Scientist: This site mixes exposed hydrophobic side chains with charges of both signs, so a binder has to cover the greasy parts without stranding a charge. The target is a polymerase nucleotidyl transferase domain-containing protein from Granulicella.

Target sequence: MNREFVLDVLREHALELQAAGVAHLRVFGSVARGEAGPESDVDLLVDFDQRKRVTLVSVGSLEHRLGALLGAKVELSSAAWMREPIREQAIREAVVAF

The starting design is an 85-residue minibinder: SKEIEKKMKKIALEIVKKELKDEDEEKIKELSEIITEIAKKLVYKFMKRQGYDEDGEDFDEDLLFKLFANSVYALSLQVKELLNQ

Predicted structure:
Amino acid sequence: MNREFVLDVLREHALELQAAGVAHLRVFGSVARGEAGPESDVDLLVDFDQRKRVTLVSVGSLEHRLGALLGAKVELSSAAWMREPIREQAIREAVVAF
Amino acid sequence: SKEIEKKMKKIALEIVKKELKDEDEEKIKELSEIITEIAKKLVYKFMKRQGYDEDGEDFDEDLLFKLFANSVYALSLQVKELLNQ
């Protein structure tokens, strides 16, 4: 899974994702580091729009939609929810989609 | 822990009773149990992905209960929609 491909797809669908409650989206993990293979999961760091109600059910729906768009398994994480050492690492390597 | 599980069941029953108030008590209890198990699985899986170990000293119980309650609420609304079909 190529990083620039992932970023292009996320940016192309930014308005749809923002309407679904995604204020900002970043790529981290192996894709962001340029270490991903074709079967790698795509790790995304999400900031949710506080005006919209977000649940783990809606997160699951977003992961499914994003997986369909990217052709890969997507795992969403939130900086607001991450345990601090892992959060710091994710933020350091993250690449902004939108 | 048994204390966390007891609190989860109480939270879920309160939410399901409110959202599915038109159902009888036996059905509410049955649905609450089903919704609890689903929401619990979702929340623990999500917490683990965020880097938490449920036995760890820095496990965020406040986050756990907030995410659990929101998940129960969302599932209750989906069940309500199905029951109204």

Colleague: The structures and binding outcomes here all come from computation, not measurement. The binder's second and third helices, and the loop between them, face the target's hydrophobic L56, V57 and W81, basic R53 and R83, and acidic E63 and E75. Each mutant is compared with the incumbent, the best design so far.

Scientist: Suppose the binder's loop gets Y52W. Is that an upgrade?

Colleague: Yes, a large predicted upgrade, and it becomes the incumbent. Like tyrosine, tryptophan hydrogen-bonds to the backbone of target W81 and lies against M82 and R83. With the same partners, the gain plausibly comes from a broader ring covering them better.

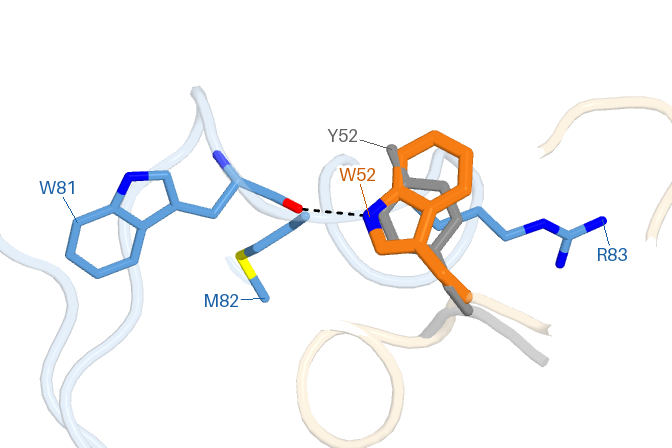
Y52W beside target W81, M82 and R83, with the old side chain gray, the new one orange and target residues blue. The close-ups each come from a single predicted structure, whose polar contacts are dashed; the text counts only contacts that most of the models share.

Scientist: Does L63W, in helix 3, make the binder stick better?

Colleague: No, predicted binding is much worse. The leucine rests against target W81, while the mutant has no reliable modelled position on the target. Tryptophan may be too bulky here, though there are no trustworthy contacts to confirm that.

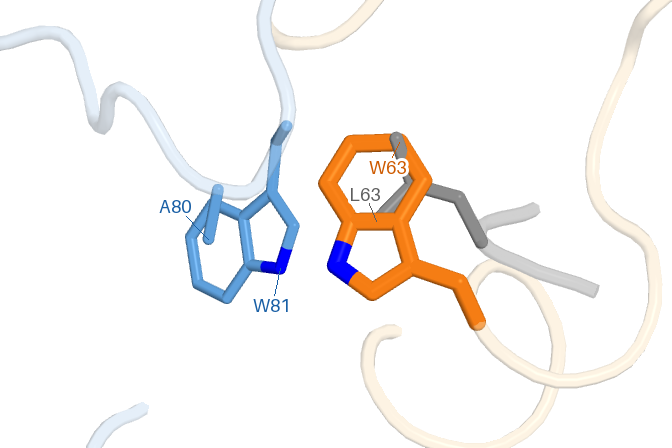
L63W with target A80 and W81.

Scientist: How does R49K, in helix 2, compare with the incumbent?

Colleague: It is predicted to bind more weakly. Arginine forms a salt bridge with target E63, leans on E75 and hydrogen-bonds to the L76 backbone. Lysine keeps only the salt bridge, suggesting that arginine's flat, branched tip matters beyond its charge.

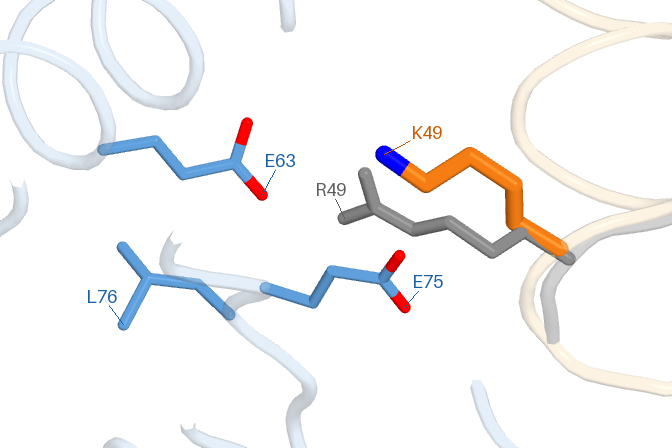
R49K with target E63, E75 and L76.

Scientist: After R49E, does the binder attach better?

Colleague: No, it attaches far less well in the prediction. Glutamate keeps none of arginine's contacts, and binder D58 also stops nestling against target R83. An acid facing the target's E63 and E75 is probably repelled.

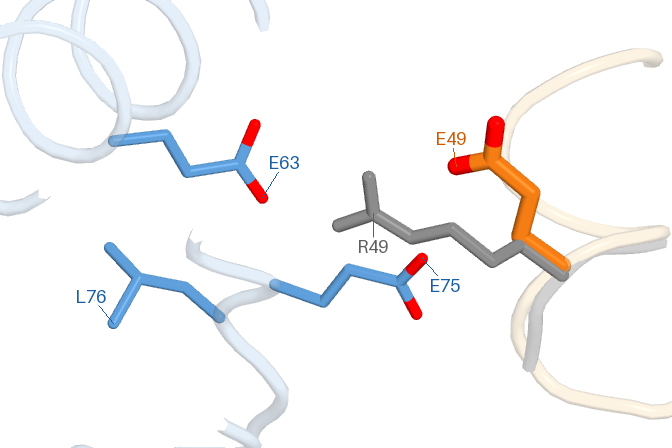
R49E with target E63, E75 and L76.

Scientist: Does Y73W, in helix 3, give better affinity?

Colleague: Yes, better predicted affinity, so it joins W52 in the incumbent. Tyrosine lies against target R53, and tryptophan keeps that contact while also reaching T55. Aromatic faces suit arginine, and the wider ring seems to cover more of this target loop.

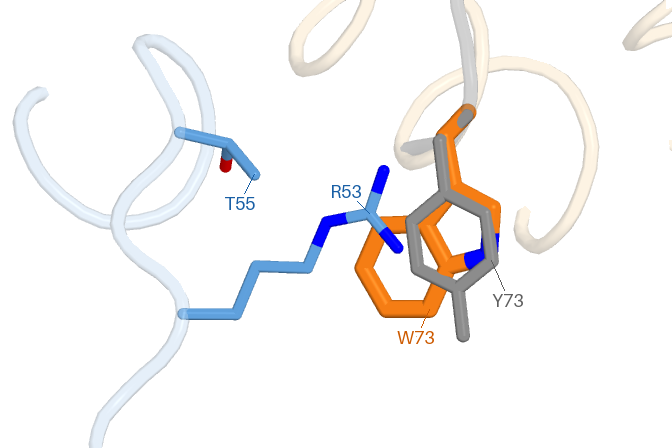
Y73W with target R53 and T55.

Scientist: Does V43S/F46Y, both in helix 2, gain or lose affinity?

Colleague: Neither; computed affinity is about unchanged, and the incumbent stays. Serine only grazes target L56, which valine sits against. Tyrosine keeps phenylalanine's contact with L56, leaves W81, and meets V59 and E63, hydrogen-bonding to the latter. Elsewhere, binder R49 gains a salt bridge to target E75, while binder N70 loses a hydrogen bond to the V54 backbone. Gains and losses may cancel.

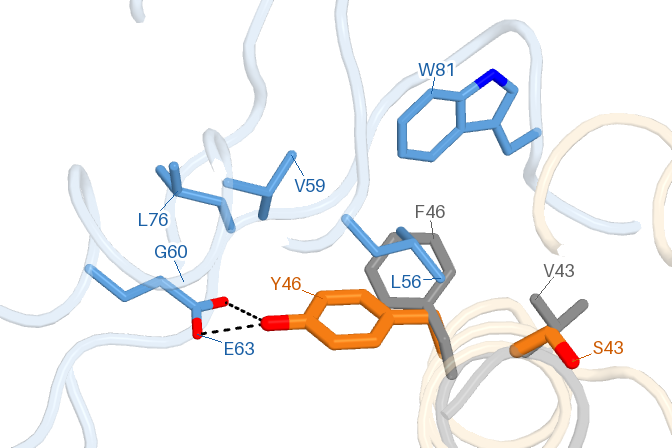
V43S/F46Y with target L56, V59, G60, E63, L76 and W81.

Scientist: Would V43M be an upgrade?

Colleague: No, a large predicted downgrade. Methionine still touches target L56, but the surroundings shift. Binder L42 and S71 pick up contacts with L56, while binder N70 loses its hydrogen bond to target R53 and binder W73 leaves T55. Since the smaller serine is tolerated alongside F46Y, extra length may be nudging the helices out of place.

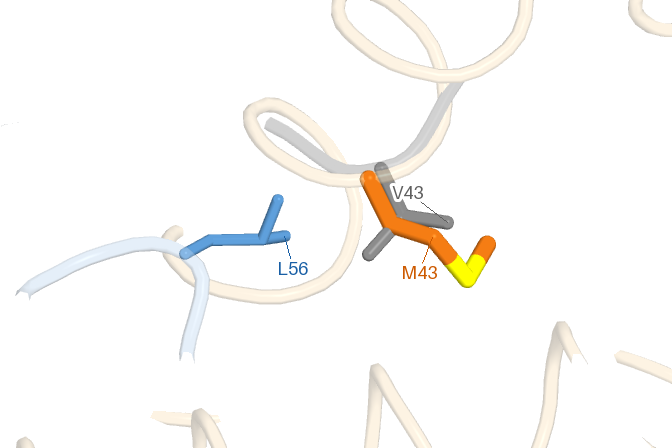
V43M with target L56.

Scientist: Does W52I help the binder stick?

Colleague: No, it makes predicted binding much worse. Isoleucine still touches target R83 but gives up M82 and the hydrogen bond to the W81 backbone. Despite some new contacts elsewhere, hydrogen bonds to target S77 and R53 also disappear. Hydrophobicity alone seems insufficient, as both tyrosine and tryptophan offer a ring and a hydrogen-bond donor.

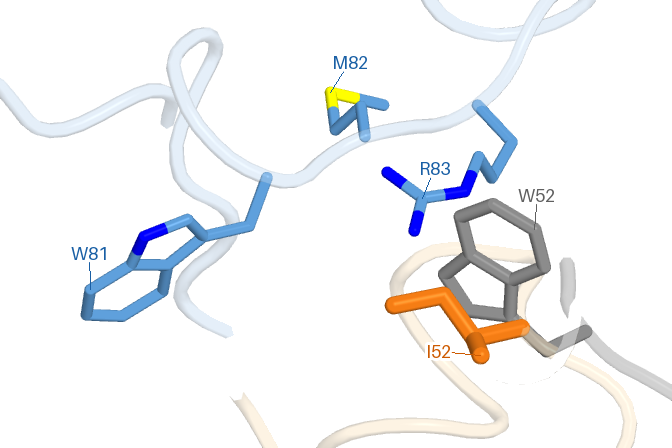
W52I with target W81, M82 and R83.

Scientist: How does F46W bind relative to the incumbent?

Colleague: More weakly, by prediction. Tryptophan keeps phenylalanine's contacts with target L56 and W81 and adds V59 and L76, so the local contacts don't explain the drop. Binder N70 does lose its hydrogen bond to the target's V54 backbone, but that also happens in V43S/F46Y without a net cost.

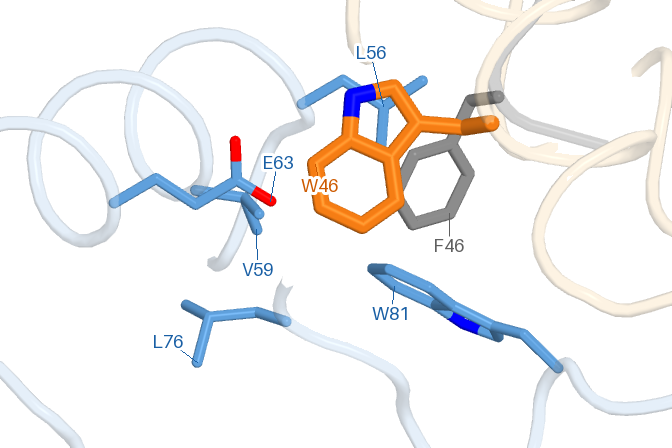
F46W with target L56, V59, E63, L76 and W81.

Scientist: Does the binder attach better with R49F?

Colleague: No, it is expected to attach much less well. Phenylalanine loses arginine's hold on target E63, E75 and L76 and finds nothing lasting in return. Its ring offers neither a positive charge nor a hydrogen-bond donor, which this acidic patch appears to need.

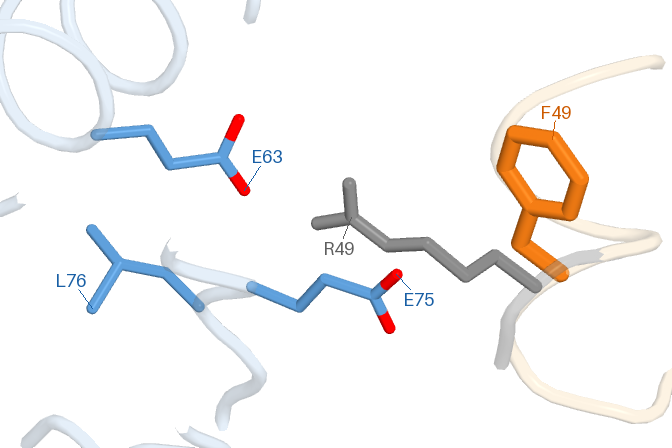
R49F with target E63, E75 and L76.

Scientist: Does L67A/A74R, both in helix 3, improve affinity?

Colleague: No, modelled affinity is much poorer. The leucine only brushes target L56 and W81, and alanine loses even that. Arginine at 74 touches target T55 and V57, as the original alanine does. A cavity at 67 or a bulky charge at 74 could be responsible, but the pair can't tell us which.

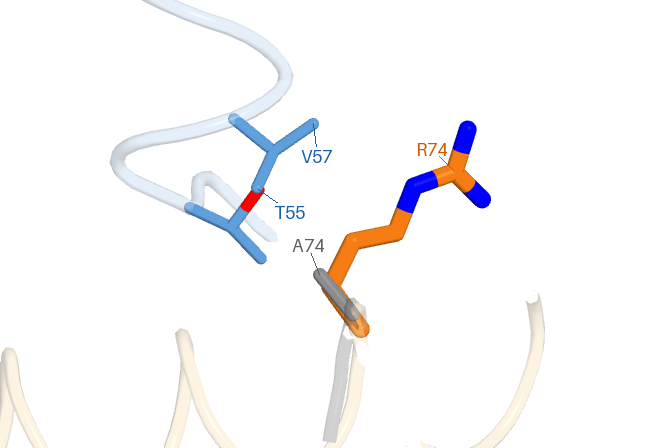
A74R with target T55 and V57.

Scientist: Does F46Y/N70D gain or lose affinity?

Colleague: It gains predicted affinity, and both swaps enter the incumbent. Tyrosine keeps the ring against target L56 and W81 and adds a hydrogen bond to the L76 backbone. In helix 3, aspartate turns asparagine's hydrogen bond with target R53 into a salt bridge, keeping T55 but losing the bond to the V54 backbone. Binder R49 also gains a salt bridge to target E75. Both swaps make chemical sense, but neither appears alone, so the credit belongs to the pair.

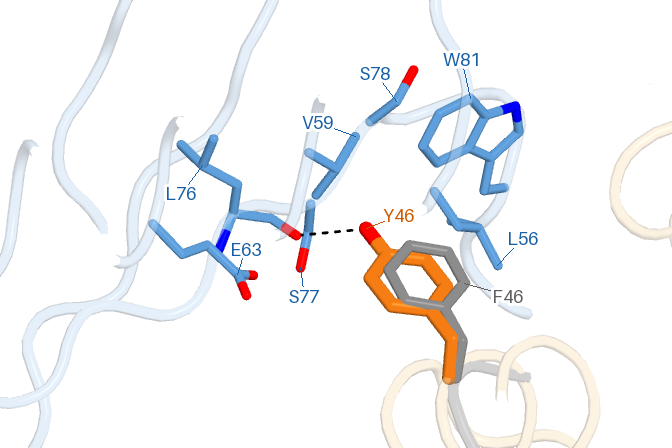
F46Y with target L56, V59, E63, L76, S77, S78 and W81.

Scientist: Suppose helix 3 gets L64M. Is that an upgrade?

Colleague: No, the prediction is more of a wash, so leucine stays. Neither side chain engages the target, and their chemistry is similar.

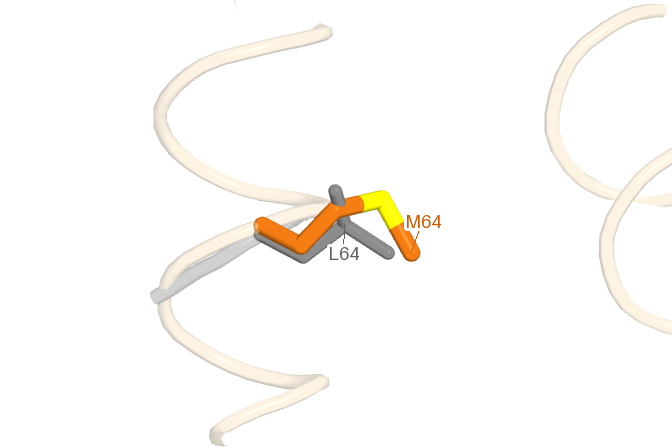
L64M, with no target residue near enough to draw.

Scientist: Does V16A, in helix 1, make it stick better?

Colleague: No, predicted binding stays roughly where it is, and valine remains. Both residues are away from the interface, so trimming the side chain removes no target contact.

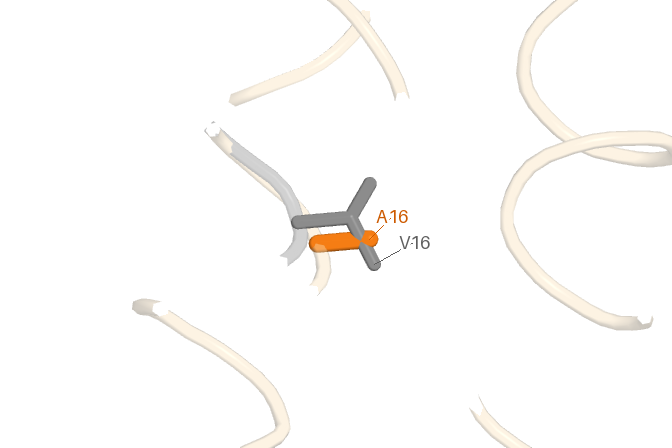
V16A, with no target residue within drawing range.

Scientist: How does D24S/L82I compare?

Colleague: It is modelled to bind about as the incumbent does, and isn't kept. Binder position 24 is in a loop and 82 is in helix 3, and neither holds the target before or after.

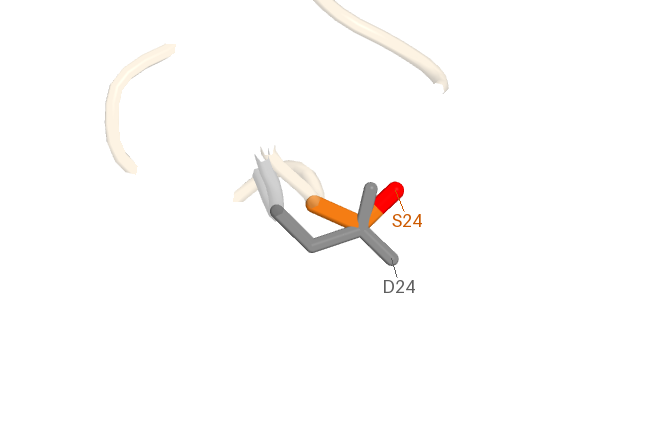
D24S, with no target residue close enough to show.

Scientist: After R49M/W52R, does the binder attach better?

Colleague: No, far less well in the prediction, with no dependable placement on the target. The swaps remove the arginine that bridges target E63 and E75 and the tryptophan that covers M82 and R83. Methionine can't form salt bridges, and the new arginine might repel target R83, but their separate effects are unknown.

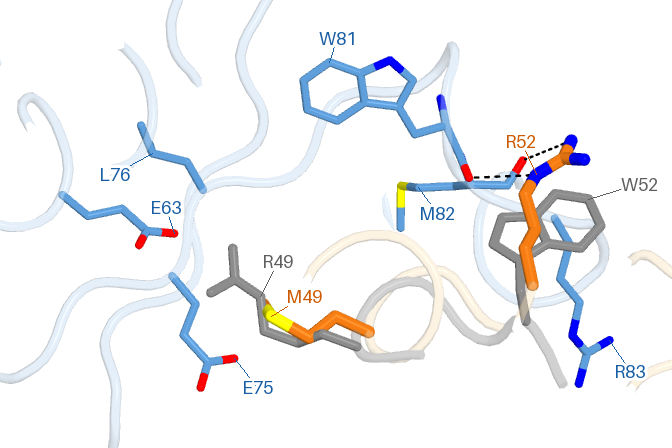
R49M/W52R with target E63, E75, L76, W81, M82 and R83.

Scientist: Does I28V, in helix 2, give better affinity?

Colleague: No, about equal computed affinity, so isoleucine stays. Valine is only a carbon smaller, and neither makes lasting contact with the target.

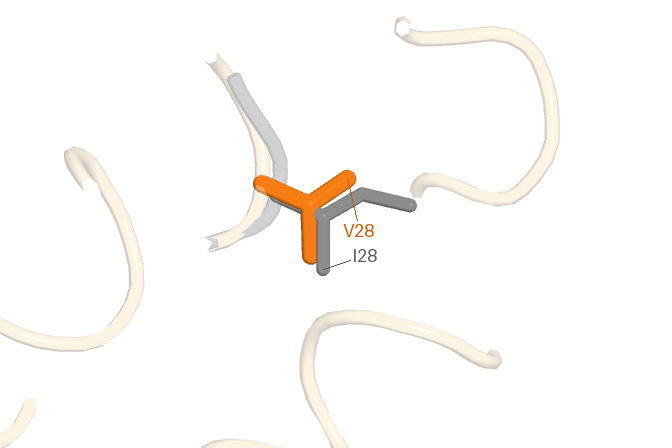
I28V, with no target residue near enough to draw.

Scientist: Which design comes out best overall?

Colleague: The one carrying F46Y/Y52W/N70D/Y73W. It has a confidently modelled interface and is predicted to bind far better than the starting design.

Its sequence is: SKEIEKKMKKIALEIVKKELKDEDEEKIKELSEIITEIAKKLVYKYMKRQGWDEDGEDFDEDLLFKLFADSVWALSLQVKELLNQ

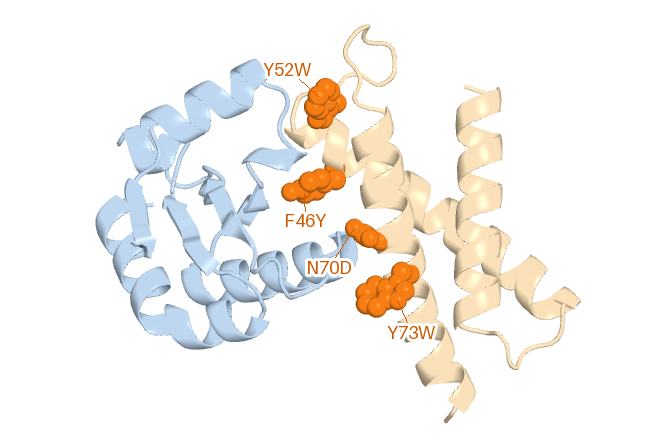
The whole final complex, with the target pale blue, the binder pale orange and side chains that differ from the start as orange spheres.

Scientist: So what does this target want from a binder?

Colleague: The predictions favor arginine at binder position 49, where it reaches target E63, E75 and the L76 backbone. They favor tryptophan at 52, against target M82 and R83 and bonded to the W81 backbone, and at 73, over target R53 and T55. Binder Y46 and D70 are favored together, offering a hydroxyl to the target's L76 backbone and a negative charge to R53.

Around these, binder V43, L63, L67, A74 and L75 provide modestly sized hydrophobic cover for target L56, V57 and W81. Binder Q50 hydrogen-bonds to target S77, and binder D58 pairs with target R83, though neither is probed by a swap.

The predictions argue against replacing binder R49, even with lysine, against losing the ring at 52, and against the L67A/A74R pair. Larger side chains help at 52 and 73, but methionine at 43 and tryptophan at 46 or 63 are disfavored, and the swaps away from the interface make little predicted difference.